The target is small ribosomal subunit protein bS20 from Verrucomicrobiota.

Target sequence: MANTKASLKDIRQIEKRTEHNKQVRSRLKTLARKVKAARATGDSDQAKSAARDYIAASDKAAKSSIIHPNKANRHKASVSDLVR

Starting binder sequence: NEADEIVDYIWRRVNRIIEELIQIIEQMQDDGEDDEEAEEILALIAMTFTKIMNRMQNAVDDAEEREEEEAAAARRRQ

Backbone model:
Amino acid sequence: MANTKASLKDIRQIEKRTEHNKQVRSRLKTLARKVKAARATGDSDQAKSAARDYIAASDKAAKSSIIHPNKANRHKASVSDLVR
Amino acid sequence: NEADEIVDYIWRRVNRIIEELIQIIEQMQDDGEDDEEAEEILALIAMTFTKIMNRMQNAVDDAEEREEEEAAAARRRQ
Repeated sequence: MANTKASLKDIRQIEKRTEHNKQVRSRLKTLARKVKAARATGDSDQAKSAARDYIAASDKAAKSSIIHPNKANRHKASVSDLVR
Repeated sequence: NEADEIVDYIWRRVNRIIEELIQIIEQMQDDGEDDEEAEEILALIAMTFTKIMNRMQNAVDDAEEREEEEAAAARRRQ
């Protein structure tokens, strides 16, 4: 056997990570919807707030390998005008 | 979208199966049947499956984003 062994504890850790990753992806979709809605209504304060949260969540998701860094960069570019 | 839902459904179903297999291995250990190799194999399967599903989810998300960018570009030309 190779030196890298995994255990049932590691499998349970994977299950917790899976649920966390799912929550992170759901929040990204929610934030994207909030930015779109705030742009449509012209609420500048809400749009800036949602954009800042979207950027932070995108960076964090990329650092955790939940989304690809290229995707995080595209997300941030899509709202960069709101956080000038 | 339908692709996101299919990937999520597969993830949930396979994770449920993995948890059931964990419980079987734990029961065997409680009964004094030590099967270290089965434990190691299941852990490697779970780790590999998670990596595959993350890559599939990223591919689906990237495809959707690319289509949205192309549609937006076409709309600007109109």

None of these binders was made or assayed, and all structures and effects on binding are predictions.

## Round 1: E40→P

E40→P, in the binder's second helix, came out behind the starting design in the prediction. Neither version could be placed reliably on the target, so contacts offered no explanation, although proline generally disrupts helices. The starting design remained the reference, the best design so far.

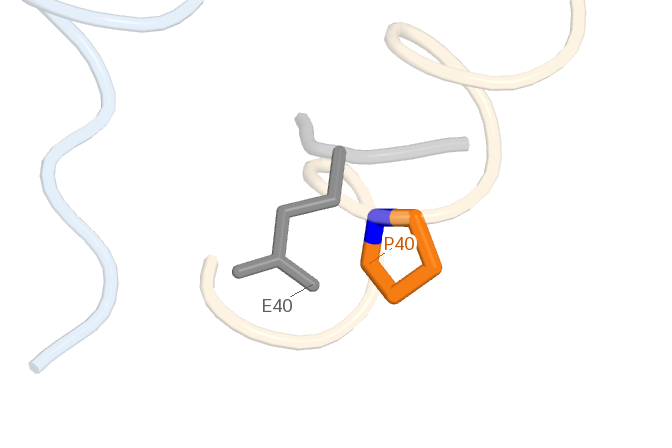
E40→P, with the old binder laid onto the new pose and no target residue near enough to draw; close-ups show old side chains in gray, new ones in orange and target residues in blue. Here and below, any dashes link polar atoms that lie close in one sampled model; some don't hold up in repeat predictions, and the text doesn't count them.

## Round 2: Q57→F

Predicted binding was stronger with Q57→F, also in helix 2. The binder now settled into a defined position, with the new ring against target K22. Lysine has a long hydrocarbon stem, which plausibly suited phenylalanine better than polar glutamine. This variant became the reference.

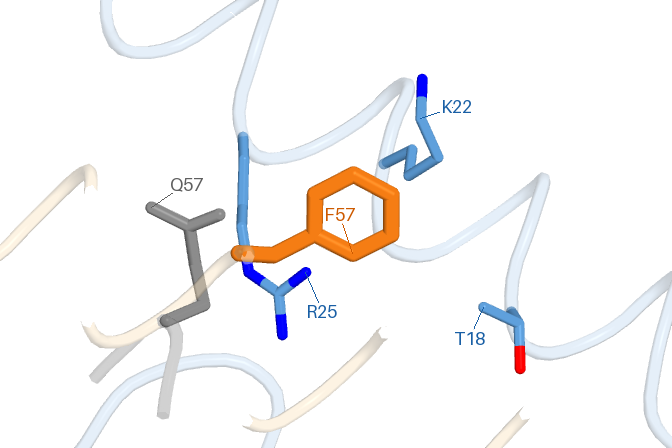
Q57→F beside target T18, K22 and R25.

## Round 3: I22→R

The helix 1 replacement I22→R was predicted to be harmful. The isoleucine had rested against target L8, I11 and R12, and with arginine the binding mode became uncertain. A positive charge probably fitted poorly between hydrophobic side chains and another arginine.

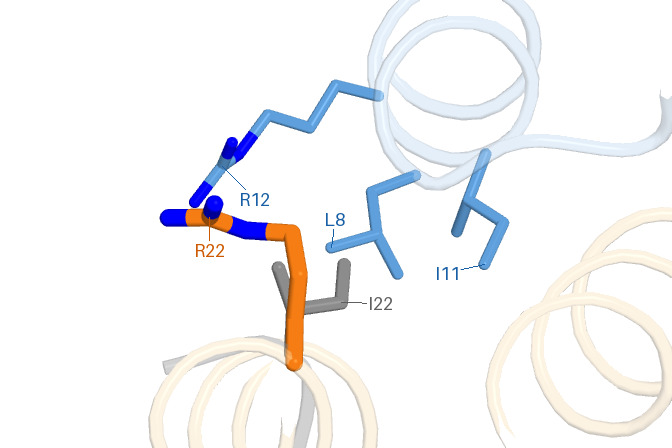
I22→R laid onto the earlier pose, with target L8, I11 and R12.

## Round 4: E64→I

With E64→I, predicted binding was weaker. The helix 2 glutamate had formed a salt bridge with target K29, which isoleucine cannot do, and the variant had no dependable placement. Losing that charge pair was a plausible cause.

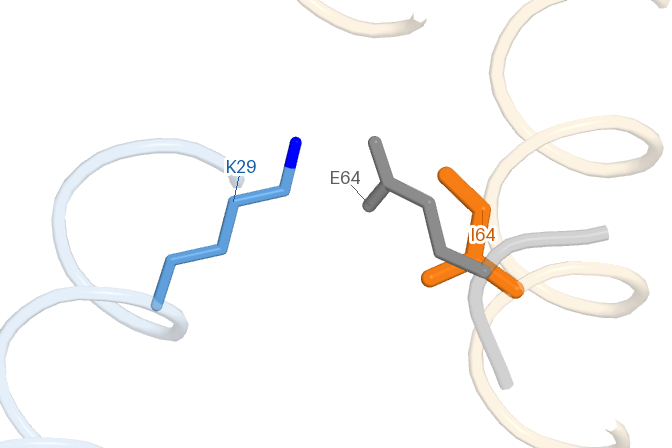
E64→I near target K29.

## Round 5: D4→I/I25→E/A43→S/M47→V

D4→I/I25→E/A43→S/M47→V came out far behind in the prediction. In the reference, binder D4 had paired with target K29 and binder I25 had touched target L8. On helix 2, A43 had met target A6 and I11, and M47 had met target I14. The variant lacked a well-defined complex. It had given up a charge partner and made nonpolar contact residues more polar or shorter, but no one replacement could be blamed.

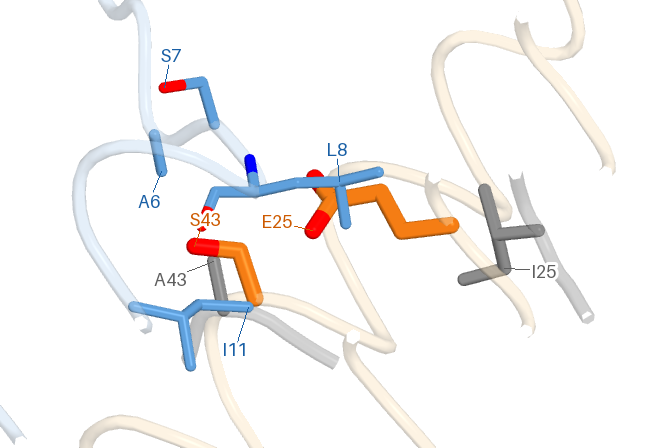
A43→S and I25→E laid onto the earlier pose, with target A6, S7, L8 and I11.

## Round 6: E36→D

E36→D was predicted to be harmless, with no real gain either. The helix 2 glutamate had only grazed target M1, and the shorter aspartate made no lasting contact, so little seemed to be at stake. The reference was kept.

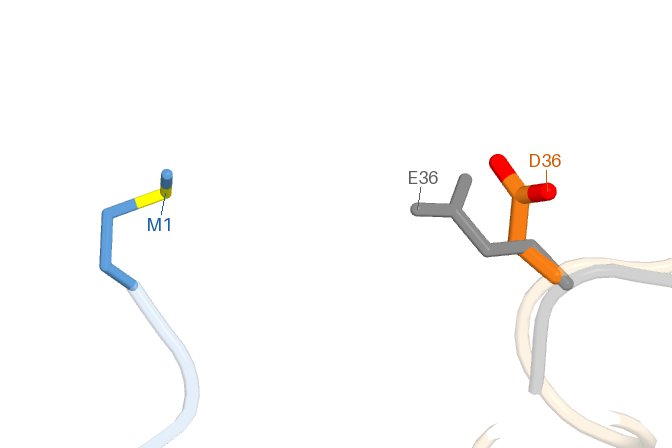
E36→D near target M1.

## Round 7: I22→N/E26→M/E40→D/E65→D

Predicted binding was much weaker for I22→N/E26→M/E40→D/E65→D. Binder I22 had covered target L8, I11 and R12, while binder E26 had touched L8 and paired with R12. Binder E40 had brushed target A6, and binder E65 had bridged to target R74. The variant could not be positioned with confidence. Removing both a hydrophobic side chain and an acid around target L8 and R12 may have mattered, though their effects were not separated from the rest.

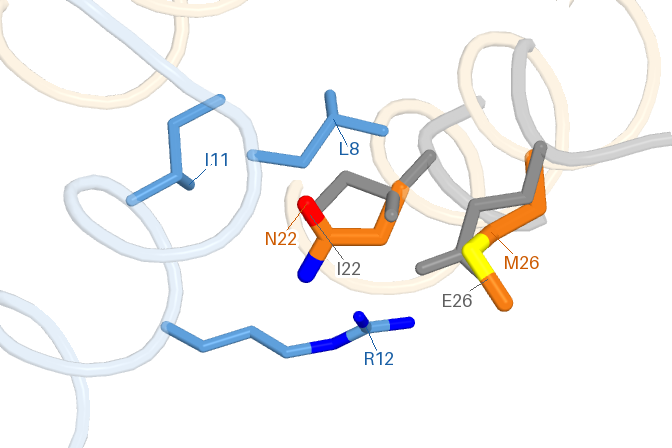
E26→M and I22→N laid onto the earlier pose, with target L8, I11 and R12.

## Round 8: F57→M

F57→M fell behind the reference in the prediction. The phenylalanine had lain against target K22, and methionine left the placement unresolved, as glutamine had. Hydrophobicity alone was apparently not enough, and a broad, rigid ring may have covered the lysine better than a flexible chain.

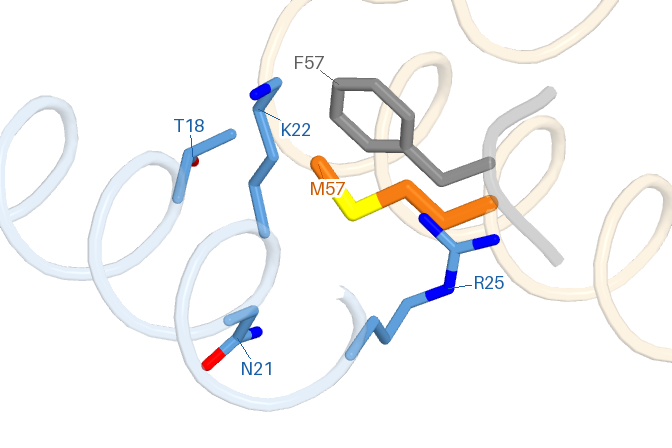
F57→M with target T18, N21, K22 and R25.

## Round 9: W11→F

Predicted binding was essentially unchanged by W11→F in helix 1. Tryptophan had touched target E15 and T18 and donated a hydrogen bond to target E19. Phenylalanine lay against T18 and E19 without that bond, and binder E65 gained a hydrogen bond to target H75. The smaller ring seemed sufficient, but the replacement was not adopted in this round.

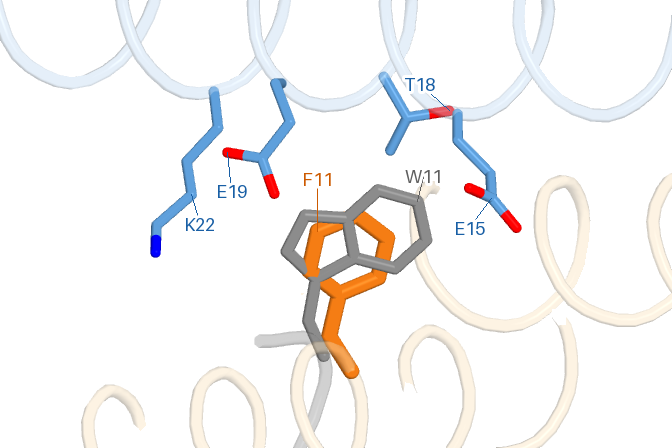
W11→F with target E15, T18, E19 and K22.

## Round 10: E36→Q

E36→Q came out level with the reference in the prediction. Glutamine leaned on target K5, where glutamate had just reached target M1. Gains elsewhere, including a hydrogen bond from binder T50 to target T18, came with losses around target A6, S7 and L8. Position 36 again looked tolerant, and the reference stood.

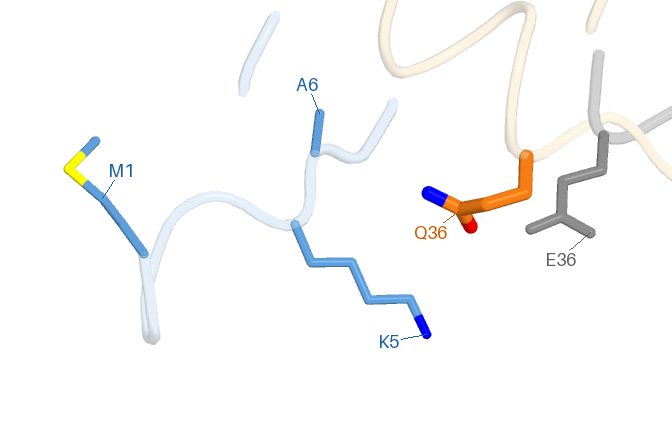
E36→Q with target M1, K5 and A6.

## Round 11: W11→F/E19→K/E39→T/A43→H

Predicted binding was much stronger with W11→F/E19→K/E39→T/A43→H. Binder position 19 reversed its charge, exchanging a salt bridge to target R12 for bridges to target E15 and E19. Binder H43 met target I11 and I14, where alanine had met A6 and I11. Binder T39 touched target T4 and S7, giving up the glutamate's contact and backbone hydrogen bond with target L8. Binder F11 lay against target T18 and K22.

A lysine facing acids and a larger side chain against the isoleucines were both plausible benefits. Only W11→F had been tried alone, with no clear effect, so credit belonged to the set. All four were carried into the new reference.

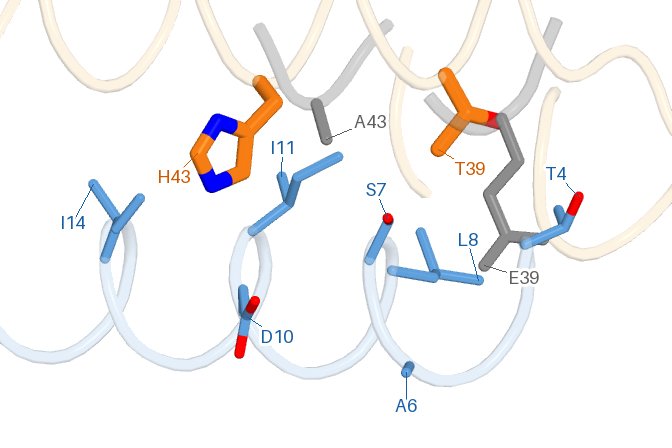
E39→T and A43→H with target T4, A6, S7, L8, D10, I11 and I14.

## Round 12: D4→E/I22→R/Q27→R/E36→D

D4→E/I22→R/Q27→R/E36→D was predicted to be very harmful. Binder E4 kept the bridge to target K29, position 27 stayed off the target, and binder D36 touched target A2 and hydrogen-bonded to T4. Binder R22 paired with target E15 but sat close to the like charge of target R12, while binder K19 lost its bridge to target E19. Given round 3, R22 was the likeliest culprit, though it was not isolated here.

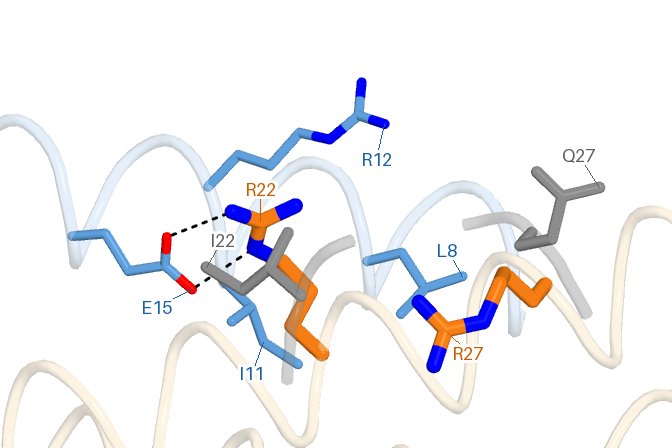
I22→R and Q27→R, with target L8, I11, R12 and E15.

## Round 13: F11→Y/N54→W/F57→Y/E65→D

The prediction put F11→Y/N54→W/F57→Y/E65→D far behind. Both binder tyrosines kept the phenylalanines' contacts, and Y11 added a hydrogen bond to target E19. Binder W54 lay against target N21 and R25, where asparagine had only skimmed R25, and binder D65 still paired with target R74. These contacts did not explain the drop. Losses elsewhere, including binder K19's bridge to target E19 and binder I22's contact with target E15, may have contributed.

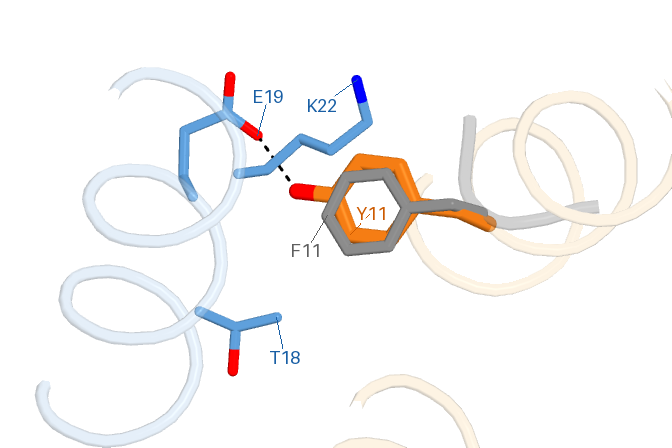
F11→Y with target T18, E19 and K22.

## Round 14: N15→S

N15→S, in helix 1, made predicted binding much weaker. Asparagine had hydrogen-bonded to target E15, which the shorter serine scarcely reached. Nearby, binder K19 lost its bridge to target E19 and binder I22 left target E15. The asparagine's reach may have helped organize this acidic part of the interface.

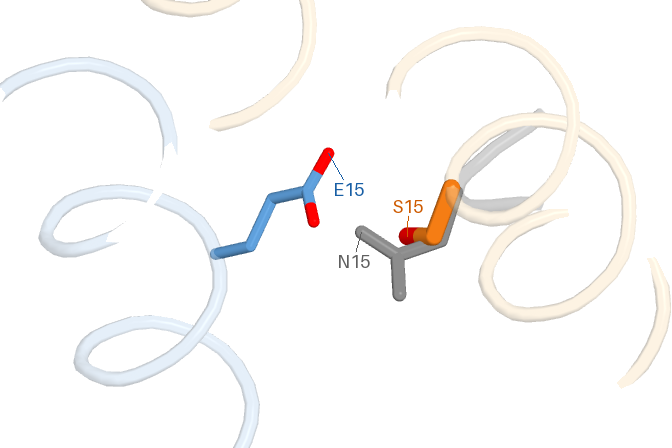
N15→S beside target E15, with the old binder laid onto the new pose.

## Round 15: E26→W

E26→W was predicted to do considerable harm. The helix 1 glutamate had both touched target L8 and formed a salt bridge with target R12. With tryptophan, no reliable arrangement emerged. The lost charge, the added bulk or both could have been responsible.

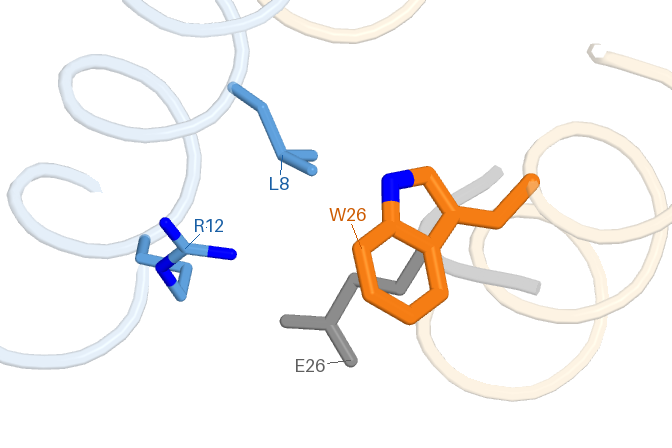
E26→W laid onto the earlier pose, with target L8 and R12.

## Round 16: A46→N

Predicted binding was far weaker after A46→N in helix 2. Alanine had sat lightly against target I11 and I14. Asparagine made a hydrogen bond to the backbone of target I11, but binder F49 left target T18 and binder N58 lost its bond to target K71. A larger polar group beside the isoleucines may have nudged the helix out of its fit.

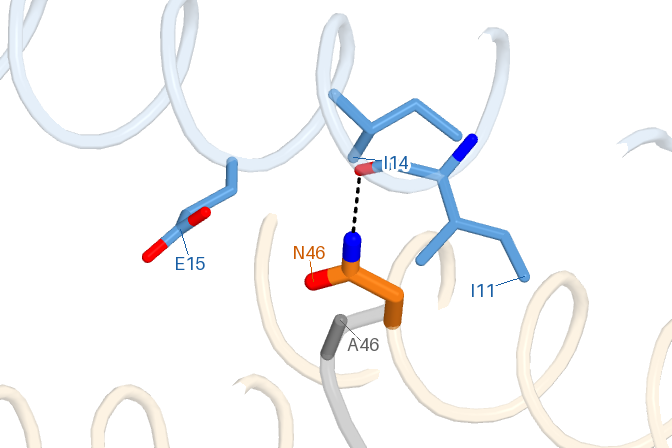
A46→N with target I11, I14 and E15.

## Round 17: F11→Y/E26→Q/F49→H/F57→Q

F11→Y/E26→Q/F49→H/F57→Q finished far behind in the prediction. Binder Y11 again hydrogen-bonded to target E19, and again binder K19 lost its bridge there. Binder Q26 kept target L8 but not the salt bridge to R12, and binder H49 made only slight contact with target T18, which phenylalanine had covered. Binder Q57 hydrogen-bonded to target R25 but left K22. The new hydrogen bonds apparently did not repay the losses, whose separate costs were unknown.

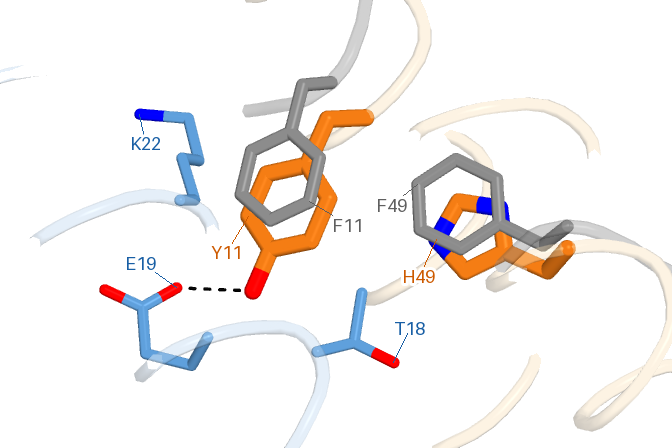
F11→Y and F49→H with target T18, E19 and K22.

## Round 18: D61→E

D61→E, in helix 2, was predicted to be helpful. Aspartate had paired with target R25, K29 and K71, and glutamate kept R25 and K71. Binder D62 gained bridges to target K71 and R74, while binder E64 lost its bridge to target K29. The longer side chain may have let the neighboring acids sit more favorably against this basic surface. The variant became the reference.

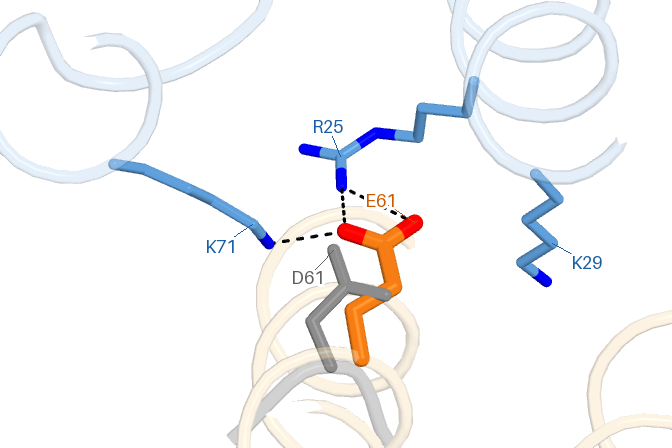
D61→E with target R25, K29 and K71.

## Round 19: T50→Q

T50→Q made no clear difference to predicted binding. Both side chains hydrogen-bonded to target T18 from helix 2, suggesting that either polar group could serve. Binder D62 lost its bridge to target R74, and the replacement was not kept.

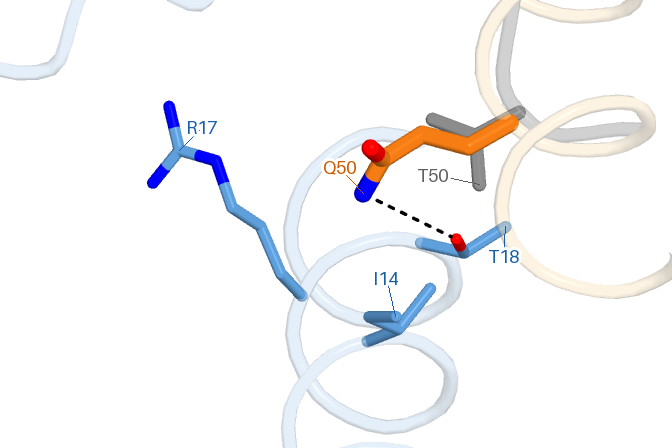
T50→Q with target I14, R17 and T18.

## Overall design and lessons

The best design was the round 18 reference, carrying W11→F/E19→K/E39→T/A43→H/Q57→F/D61→E. It came out far ahead of the start in the prediction, with a confidently modelled interface.

Final binder sequence: NEADEIVDYIFRRVNRIIKELIQIIEQMQDDGEDDEEATEILHLIAMTFTKIMNRMFNAVEDAEEREEEEAAAARRRQ

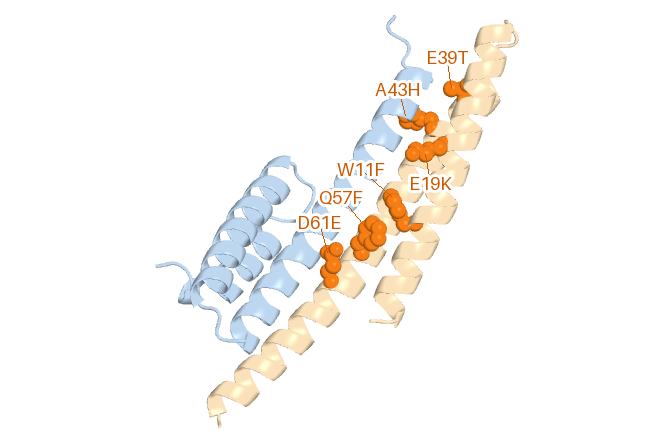
The whole final complex, with the target in pale blue, the binder in pale orange and side chains that differ from the start as orange spheres.

The predictions favored close, largely nonpolar cover for target I11 and I14, supplied by binder I22, L42, H43 and M47, with a small alanine at 46. Phenylalanines at binder 11, 49 and 57 covered target T18, K22 and R25. The evidence was clearest at 57, where the ring beat both glutamine and methionine.

They also favored matching the target's local charge. Target E15 and E19 were met by binder N15 and K19, and target R12 by binder E26. The broader basic surface took acids: binder D4 for target K29, D8 for K22, E61 for R25 and K71, D62 for K71 and R74, E65 for R74, and E68 for K36. At binder 61, glutamate was preferred to aspartate. Binder positions 36 and 50 tolerated the polar alternatives tried alone.

The predictions disfavored arginine at binder 22, serine at 15, tryptophan at 26, asparagine at 46, isoleucine at 64 and proline at 40. Tyrosine at 11 appeared only in losing combinations. A new hydrogen bond or salt bridge was no assurance of stronger predicted binding when established contacts were lost with it.